The target is proteasome subunit alpha from the Asgard group.

Target sequence: MLGPQSMGYDRSPLMYSPEGRIIQTEYARESVRRGSIAIGIKSKHGVVLAGLLRVVDLNEPDLKIHKISDTMQAIFAGVAADGRVLISRARLEAEIFKLTYSVPMDVRGLAIKIGDYVQVFTQQGGLRPFGVGMLFGGIDETGPSLQFVDPGGGVVSCKAKAMGEGDSEAIAYLKEKYSDELTTDEMIQIAKEAIHKAARDIELTDDSIAIEIMPYKA

Starting minibinder sequence: GPEKLSDEQIEKLLKDLLELADDLAVALHIAMFVYEEYGDDPKGREYSEKAIAKVAREFMKEGYTIEDLKEMYKEYSPEVVEKLEEIVKKN

The two are predicted to dock like this:
Amino acid sequence: MLGPQSMGYDRSPLMYSPEGRIIQTEYARESVRRGSIAIGIKSKHGVVLAGLLRVVDLNEPDLKIHKISDTMQAIFAGVAADGRVLISRARLEAEIFKLTYSVPMDVRGLAIKIGDYVQVFTQQGGLRPFGVGMLFGGIDETGPSLQFVDPGGGVVSCKAKAMGEGDSEAIAYLKEKYSDELTTDEMIQIAKEAIHKAARDIELTDDSIAIEIMPYKA
Amino acid sequence: GPEKLSDEQIEKLLKDLLELADDLAVALHIAMFVYEEYGDDPKGREYSEKAIAKVAREFMKEGYTIEDLKEMYKEYSPEVVEKLEEIVKKN
Repeated sequence: MLGPQSMGYDRSPLMYSPEGRIIQTEYARESVRRGSIAIGIKSKHGVVLAGLLRVVDLNEPDLKIHKISDTMQAIFAGVAADGRVLISRARLEAEIFKLTYSVPMDVRGLAIKIGDYVQVFTQQGGLRPFGVGMLFGGIDETGPSLQFVDPGGGVVSCKAKAMGEGDSEAIAYLKEKYSDELTTDEMIQIAKEAIHKAARDIELTDDSIAIEIMPYKA
Repeated sequence: GPEKLSDEQIEKLLKDLLELADDLAVALHIAMFVYEEYGDDPKGREYSEKAIAKVAREFMKEGYTIEDLKEMYKEYSPEVVEKLEEIVKKN
């Protein structure tokens, strides 16, 4: 038996109460804050996702930005195993939608489906919340779209978002520099600088930052 | 309930998603999710069980045991985990 009674690894009475669910959700949000910084920016010119690649020892870096469909990509911060589950679920939902309706799934529709799935794990006894925040970015019929899904299953449409270690510093920088007129090149540079702000006491090289660009021409 | 797909569409769903899988861990999640969504359909069950067995065998080539896989997936797909040994043996 591992972990304390209040941590969600056992069947404590707090696990089934509103107070226990609040505590578990706060632990999940803390897992996001401890994660490697992840950034999303959208403008009328497209969407950029960017994140810090953490390499430990002589290991090769894990993939940071994940293709969901031909029109959508995702990045997460938090517990890696939980993130891979939600990436897998997102790919499933997007493909089912495309096969069912013969059109690509929209980014907000996908984010809502994932939020609903996440919410099941916060509402049922015997389950724990996912310890991960998700950013979905892509181009759909509404143009560029950036959607955040929190560990509680809430969905927020974003112009820009940072999550993970140092996100407060990154967000402050994004607020200062954001404009809907940003070109993809400008979004790339702003995302890189936001990651540098988040990791201020850590030396970074250009190969420490993963970036994906989804350009849009109206 | 899950969206209704034809047998051909279920097979295509599985093929397309497995091509996107970053690694074996993601591939097994995908196969188990398709089992959960379409396993009541006889062909959906056949396709997903074959995919689960194939991916599990790839894990075993890398040194994982069936018990390792059960432990890794029990919090996410407990119903499929209960049947994992049977699925691998049958396929």

Every structure and every effect on binding described here comes from computational prediction, not from measurement.

Is predicted binding to the target lower or higher after the starting binder takes on L5W, L17E and V34Y?

Much lower, and the binder can no longer be placed reliably. Originally, binder L5 rests against target L99, binder L17 lies against target R91, L92 and E95, and binder V34 grazes target L92. A negative charge near target E95 is a plausible culprit, but the two larger aromatic rings could also interfere. The starting design remains the parent sequence, the best so far and the basis for the next step.

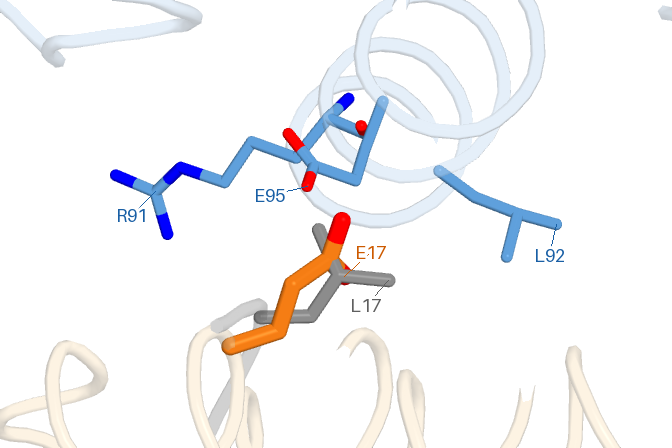
Binder L17E overlaid on the parent's pose near target R91, L92 and E95, with the old side chain gray, the new one orange and target residues blue. Dashes in these pictures mark polar contacts in a single prediction; some don't hold up in repeat predictions, and the text doesn't count them.

Were the binder to carry L17K alone, how would it fare relative to the parent sequence?

Likely far worse, with no dependable bound arrangement. Lysine might seem a good partner for target E95, but the leucine it replaces in binder helix 1 also covers target L92 and R91. The result suggests that this nonpolar packing is worth more than a complementary charge, and L17 stays.

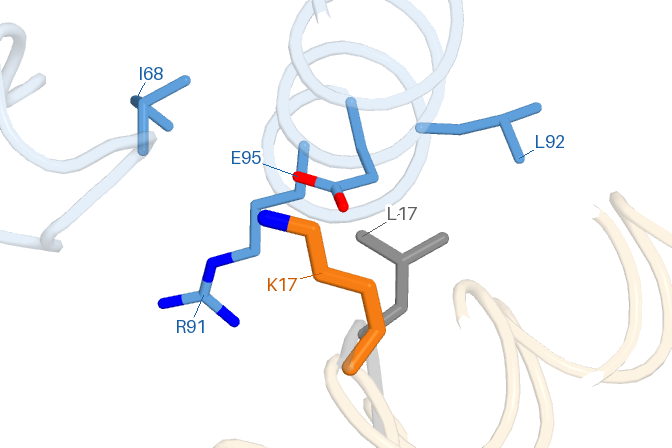
Binder L17K overlaid on the parent's pose, with target I68, R91, L92 and E95.

How would you characterise the impact of A25T on the bound state?

The bound state is predicted to be stabilised. Alanine at this position in binder helix 2 only brushes target R84, whereas threonine packs against it. The larger, branched side chain probably fills spare room beside the arginine, and its hydroxyl suits such a polar neighbour. A25T enters the parent sequence.

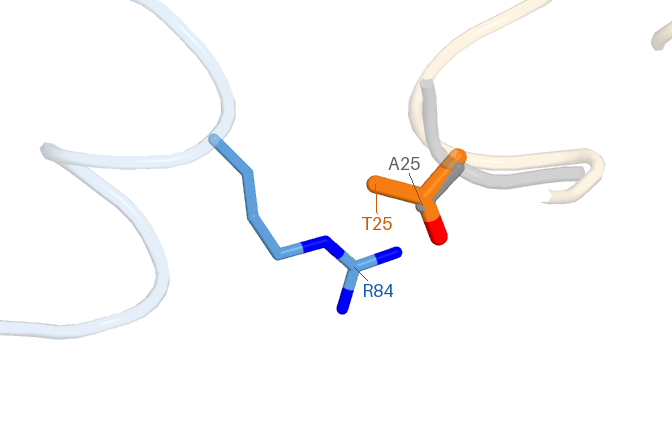
Binder A25T beside target R84.

Do L13F, A21D and E75W together lower or raise the modelled binding?

They lower it sharply, leaving the binder's position uncertain. In the parent, L13 of helix 1 nestles among target L92, E95, I96 and L99, loop residue A21 skims target R91, and E75 of helix 4 forms a salt bridge with target R128. Phenylalanine may crowd its site, and tryptophan cannot keep the salt bridge, but this step does not separate the effects. None of the mutations is kept.

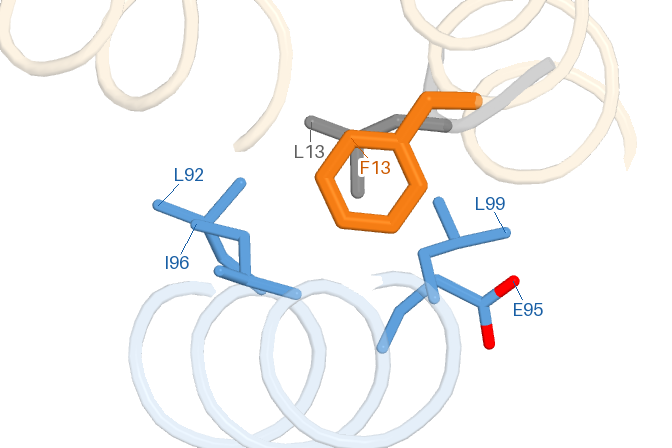
Binder L13F overlaid on the parent's pose, among target L92, E95, I96 and L99.

How would a binder carrying D22N compare with the parent sequence?

It would likely do far worse. D22, in the loop between binder helices 1 and 2, forms a salt bridge with target R91 and leans on target L63. Asparagine holds no lasting contact with the target. Because the two side chains are nearly the same size and shape, the negative charge appears to be what anchors this position. D22 is retained.

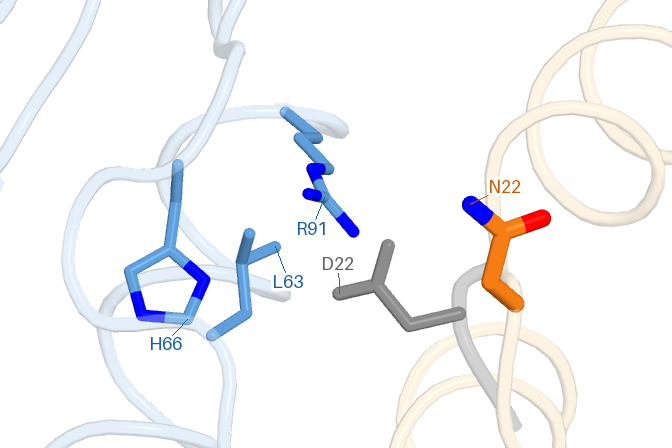
Binder D22N with target L63, H66 and R91.

What does L17K do to the bound state now that the parent sequence includes A25T?

The modelled complex is strongly destabilised. This time the lysine does form a salt bridge with target E95, and it packs against that residue and target L92, but the leucine's contact with target R91 is gone and the binder shifts. Binder I30 and F33 gain contacts with target L92 and I96, respectively. Meanwhile, binder E3 leaves target I96, binder Q9 loses its hydrogen bond to the backbone of target L99, and binder K12 comes away from that same leucine. An attractive local pairing seems to cost more elsewhere along the binder, so the parent is unchanged.

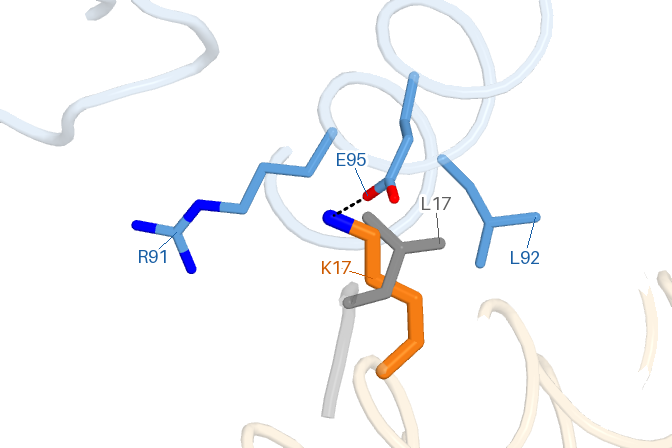
Binder L17K with target R91, L92 and E95.

Is binding expected to be lower or higher after F33Y?

Far lower, and no trustworthy complex emerges. F33, in binder helix 2, lies across target S88, R89 and L92. Tyrosine adds only a hydroxyl, so the likely explanation is that the ring's tip has no room for it, or that a polar group would be buried without a suitable partner. The parent keeps F33.

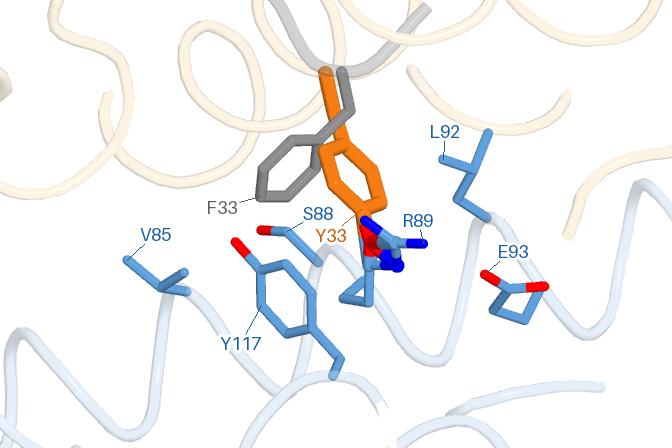
Binder F33Y with target V85, S88, R89, L92, E93 and Y117.

Were L13M, D23W and Y38F introduced together, how would the binder fare?

Likely much worse than the parent sequence, with no clear placement on the target. Methionine changes the shape that binder L13 presents to target L92, E95, I96 and L99. Tryptophan removes the charge behind the salt bridge from binder loop residue D23 to target R84, and phenylalanine strips the hydroxyl from binder Y38, which rests on target I96. D23W is chemically the most drastic, though any of the three could contribute. All are dropped.

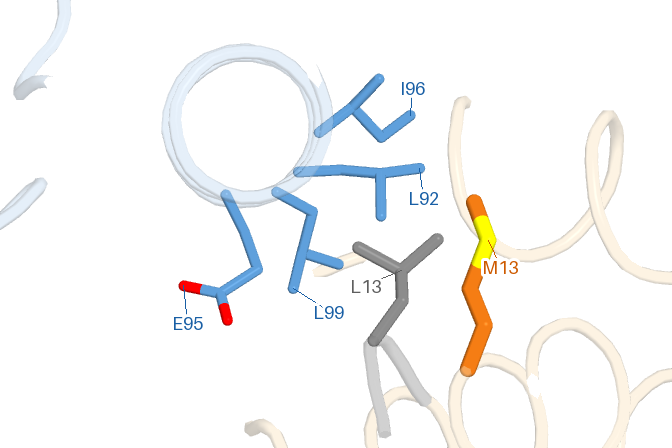
Binder L13M among target L92, E95, I96 and L99.

How does L13R affect the bound state?

It is predicted to be severely destabilised, to the point that the new contacts cannot be read. Although target E95 offers an opposite charge, the other neighbours of binder L13 are the hydrophobic target residues L92, I96 and L99. A long, charged arginine is probably hard to accommodate among them, and leucine stays.

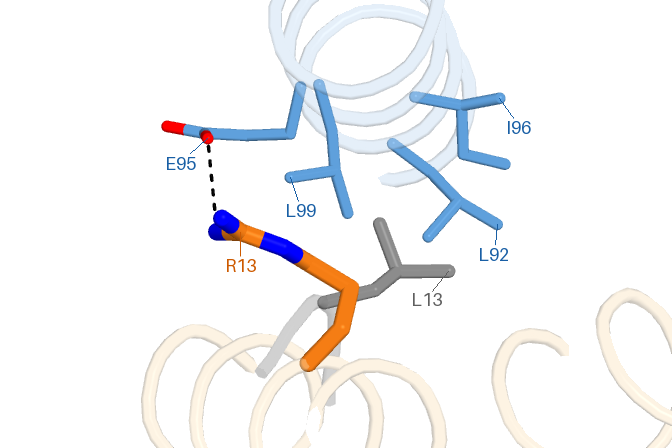
Binder L13R among target L92, E95, I96 and L99.

Is computed binding lower or higher with V26I?

Higher. Valine in binder helix 2 makes only glancing contact with target R84, S88 and R91. Isoleucine, one carbon larger, settles against target R84, the residue that binder T25 also meets. Binder E3 loses its contact with target I96, but the closer fit at the arginine apparently outweighs this. V26I joins A25T in the parent sequence.

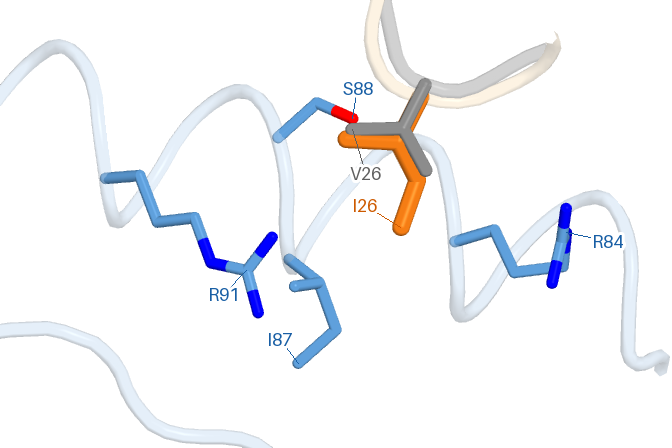
Binder V26I with target R84, I87, S88 and R91.

If the binder carried Y76F, how would it stand against the parent sequence?

Likely on par with it. Y76, in binder helix 4, hydrogen bonds to target D82 and packs against target V85 and F130. Phenylalanine gives up the hydrogen bond, keeps the packing and also reaches target F121. Either the hydroxyl contributes little or the added nonpolar contact makes up for it. With no clear gain, the parent retains Y76.

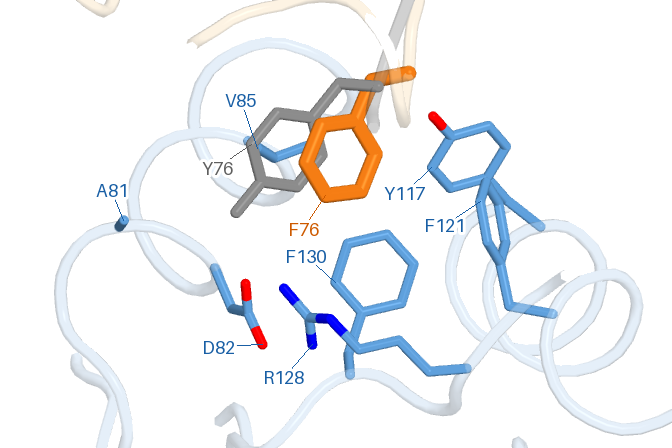
Binder Y76F with nearby target residues, including D82, V85, F121 and F130.

What is the combined impact of E3K, L17F and Y76V on the bound state?

The prediction is a large destabilisation, with no credible docked arrangement. In the parent, loop residue E3 touches target T100, L17 fits against target R91, L92 and E95, and Y76 meets target D82, V85 and F130. A rigid ring may be too bulky at binder position 17, and valine too short at 76, while the charge reversal at 3 is a further unknown. The causes cannot be separated, and the parent stands.

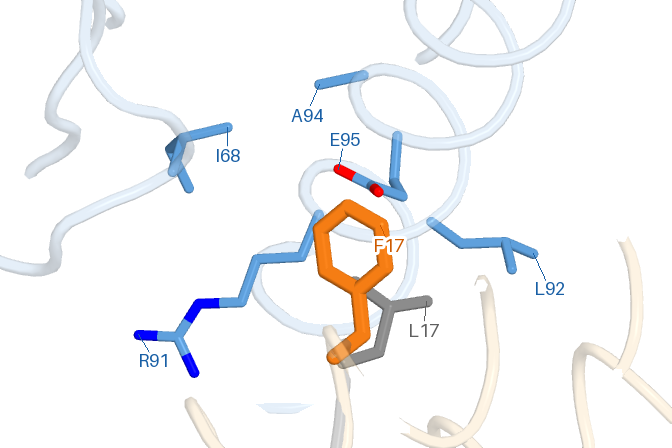
Binder L17F overlaid on the parent's pose, with target I68, R91, L92, A94 and E95.

Does predicted binding fall or rise after D23L?

It falls steeply, and the binder has no well-defined position. Leucine cannot replace the salt bridge between binder D23 and target R84. As at neighbouring position 22, the binder's loop seems to need a negative charge facing a target arginine, which also fits the earlier step containing D23W. D23 is kept.

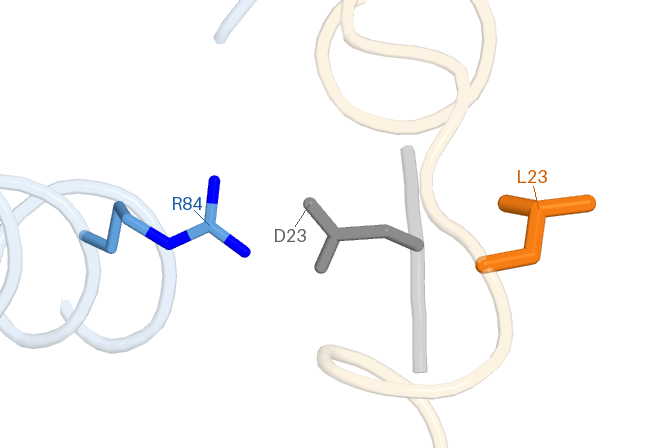
Binder D23L overlaid on the parent's pose, beside target R84.

Were the binder to carry D16N, I30A and S77H, how would it fare relative to the parent sequence?

Likely better. D16 in binder helix 1 holds a negative charge close to target E95, whereas the neutral asparagine hydrogen bonds to that glutamate and packs against it. In binder helix 2, the packing of I30 against target S88 gives way to a backbone hydrogen bond between A30 and that serine. Binder loop residue S77 has no consistent contact, and histidine just reaches target V85.

Elsewhere, binder E3 regains target I96, binder L20 gains a backbone hydrogen bond with target R91, and binder D22 gains packing against target L63. Binder L17 and H29 lose their packing against target E95 and S88, respectively. Relief of charge repulsion is an appealing explanation, but no variant isolates it. All three mutations pass into the parent sequence.

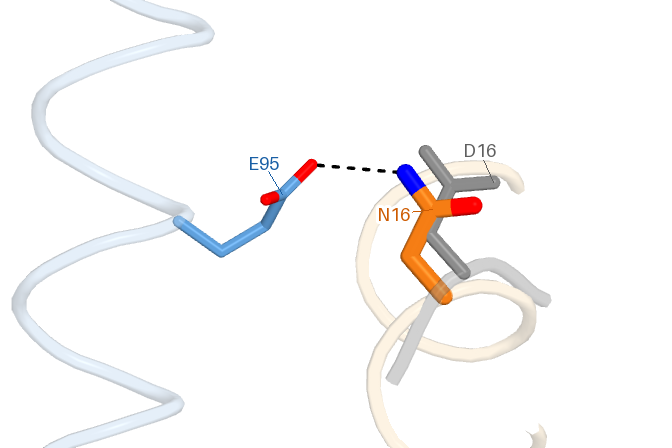
Binder D16N beside target E95.

How would you describe the effect of L20E, H29I and F33L on the bound state?

The bound state is predicted to be destabilised. L20 in binder helix 1 packs against target K67 and R91, with a backbone hydrogen bond to the latter, and glutamate trades all this for a salt bridge with K67. Binder position 29 moves from target V85 to target R84 and S88. Leucine at binder position 33 keeps target S88 and R89 but misses V85, L92 and Y117, which the phenylalanine reaches.

Binder E37 picks up target L92, yet binder D22 loses its packing with target L63 and its hydrogen bond to target H66, and binder D23 loses its salt bridge with target R84. The gains seem too small to repay the reduced packing and the loosened loop, though no single mutation can be blamed. The parent is unchanged.

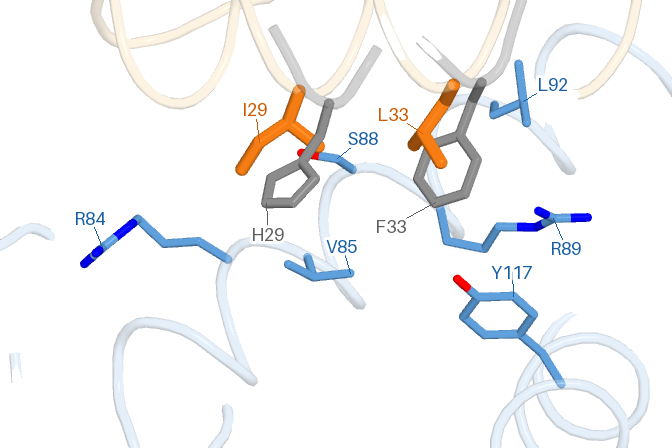
Binder F33L and H29I with target R84, V85, S88, R89, L92 and Y117.

The best design overall carries D16N, A25T, V26I, I30A and S77H. It is predicted to bind far better than the starting binder, with a confidently modelled interface.

Final sequence: GPEKLSDEQIEKLLKNLLELADDLTIALHAAMFVYEEYGDDPKGREYSEKAIAKVAREFMKEGYTIEDLKEMYKEYHPEVVEKLEEIVKKN

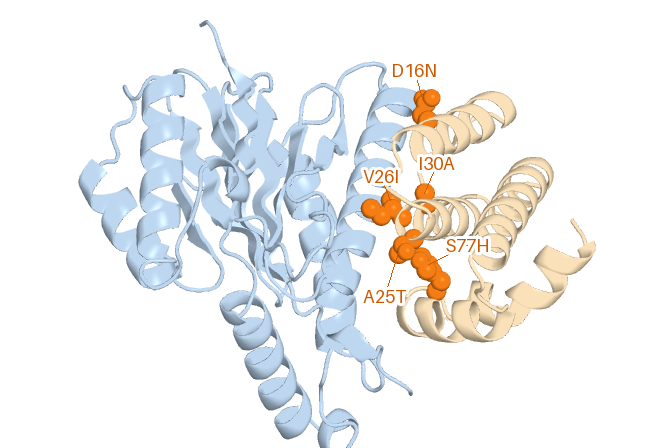
The whole final complex, with the target pale blue, the binder pale orange and the side chains that differ from the start as orange spheres.

Against this target, the predictions favor a closely fitted nonpolar centre: leucines at binder positions 13 and 17 and phenylalanine at 33, gathered around target L92. Beside it, they favor aspartates at binder loop positions 22 and 23, paired with target R91 and R84. Modestly enlarged, branched side chains, threonine at binder position 25 and isoleucine at 26, each help, apparently by packing against target R84. A neutral amide at binder position 16 looks well suited to target E95, although its benefit is seen only together with I30A and S77H. At binder position 76, tyrosine and phenylalanine serve about equally.

The predictions argue against putting a positive charge at binder position 13 or 17, adding a hydroxyl to binder F33, or removing either loop aspartate's charge. They also discourage trading established nonpolar packing for a new salt bridge, even where the target offers the opposite charge close by.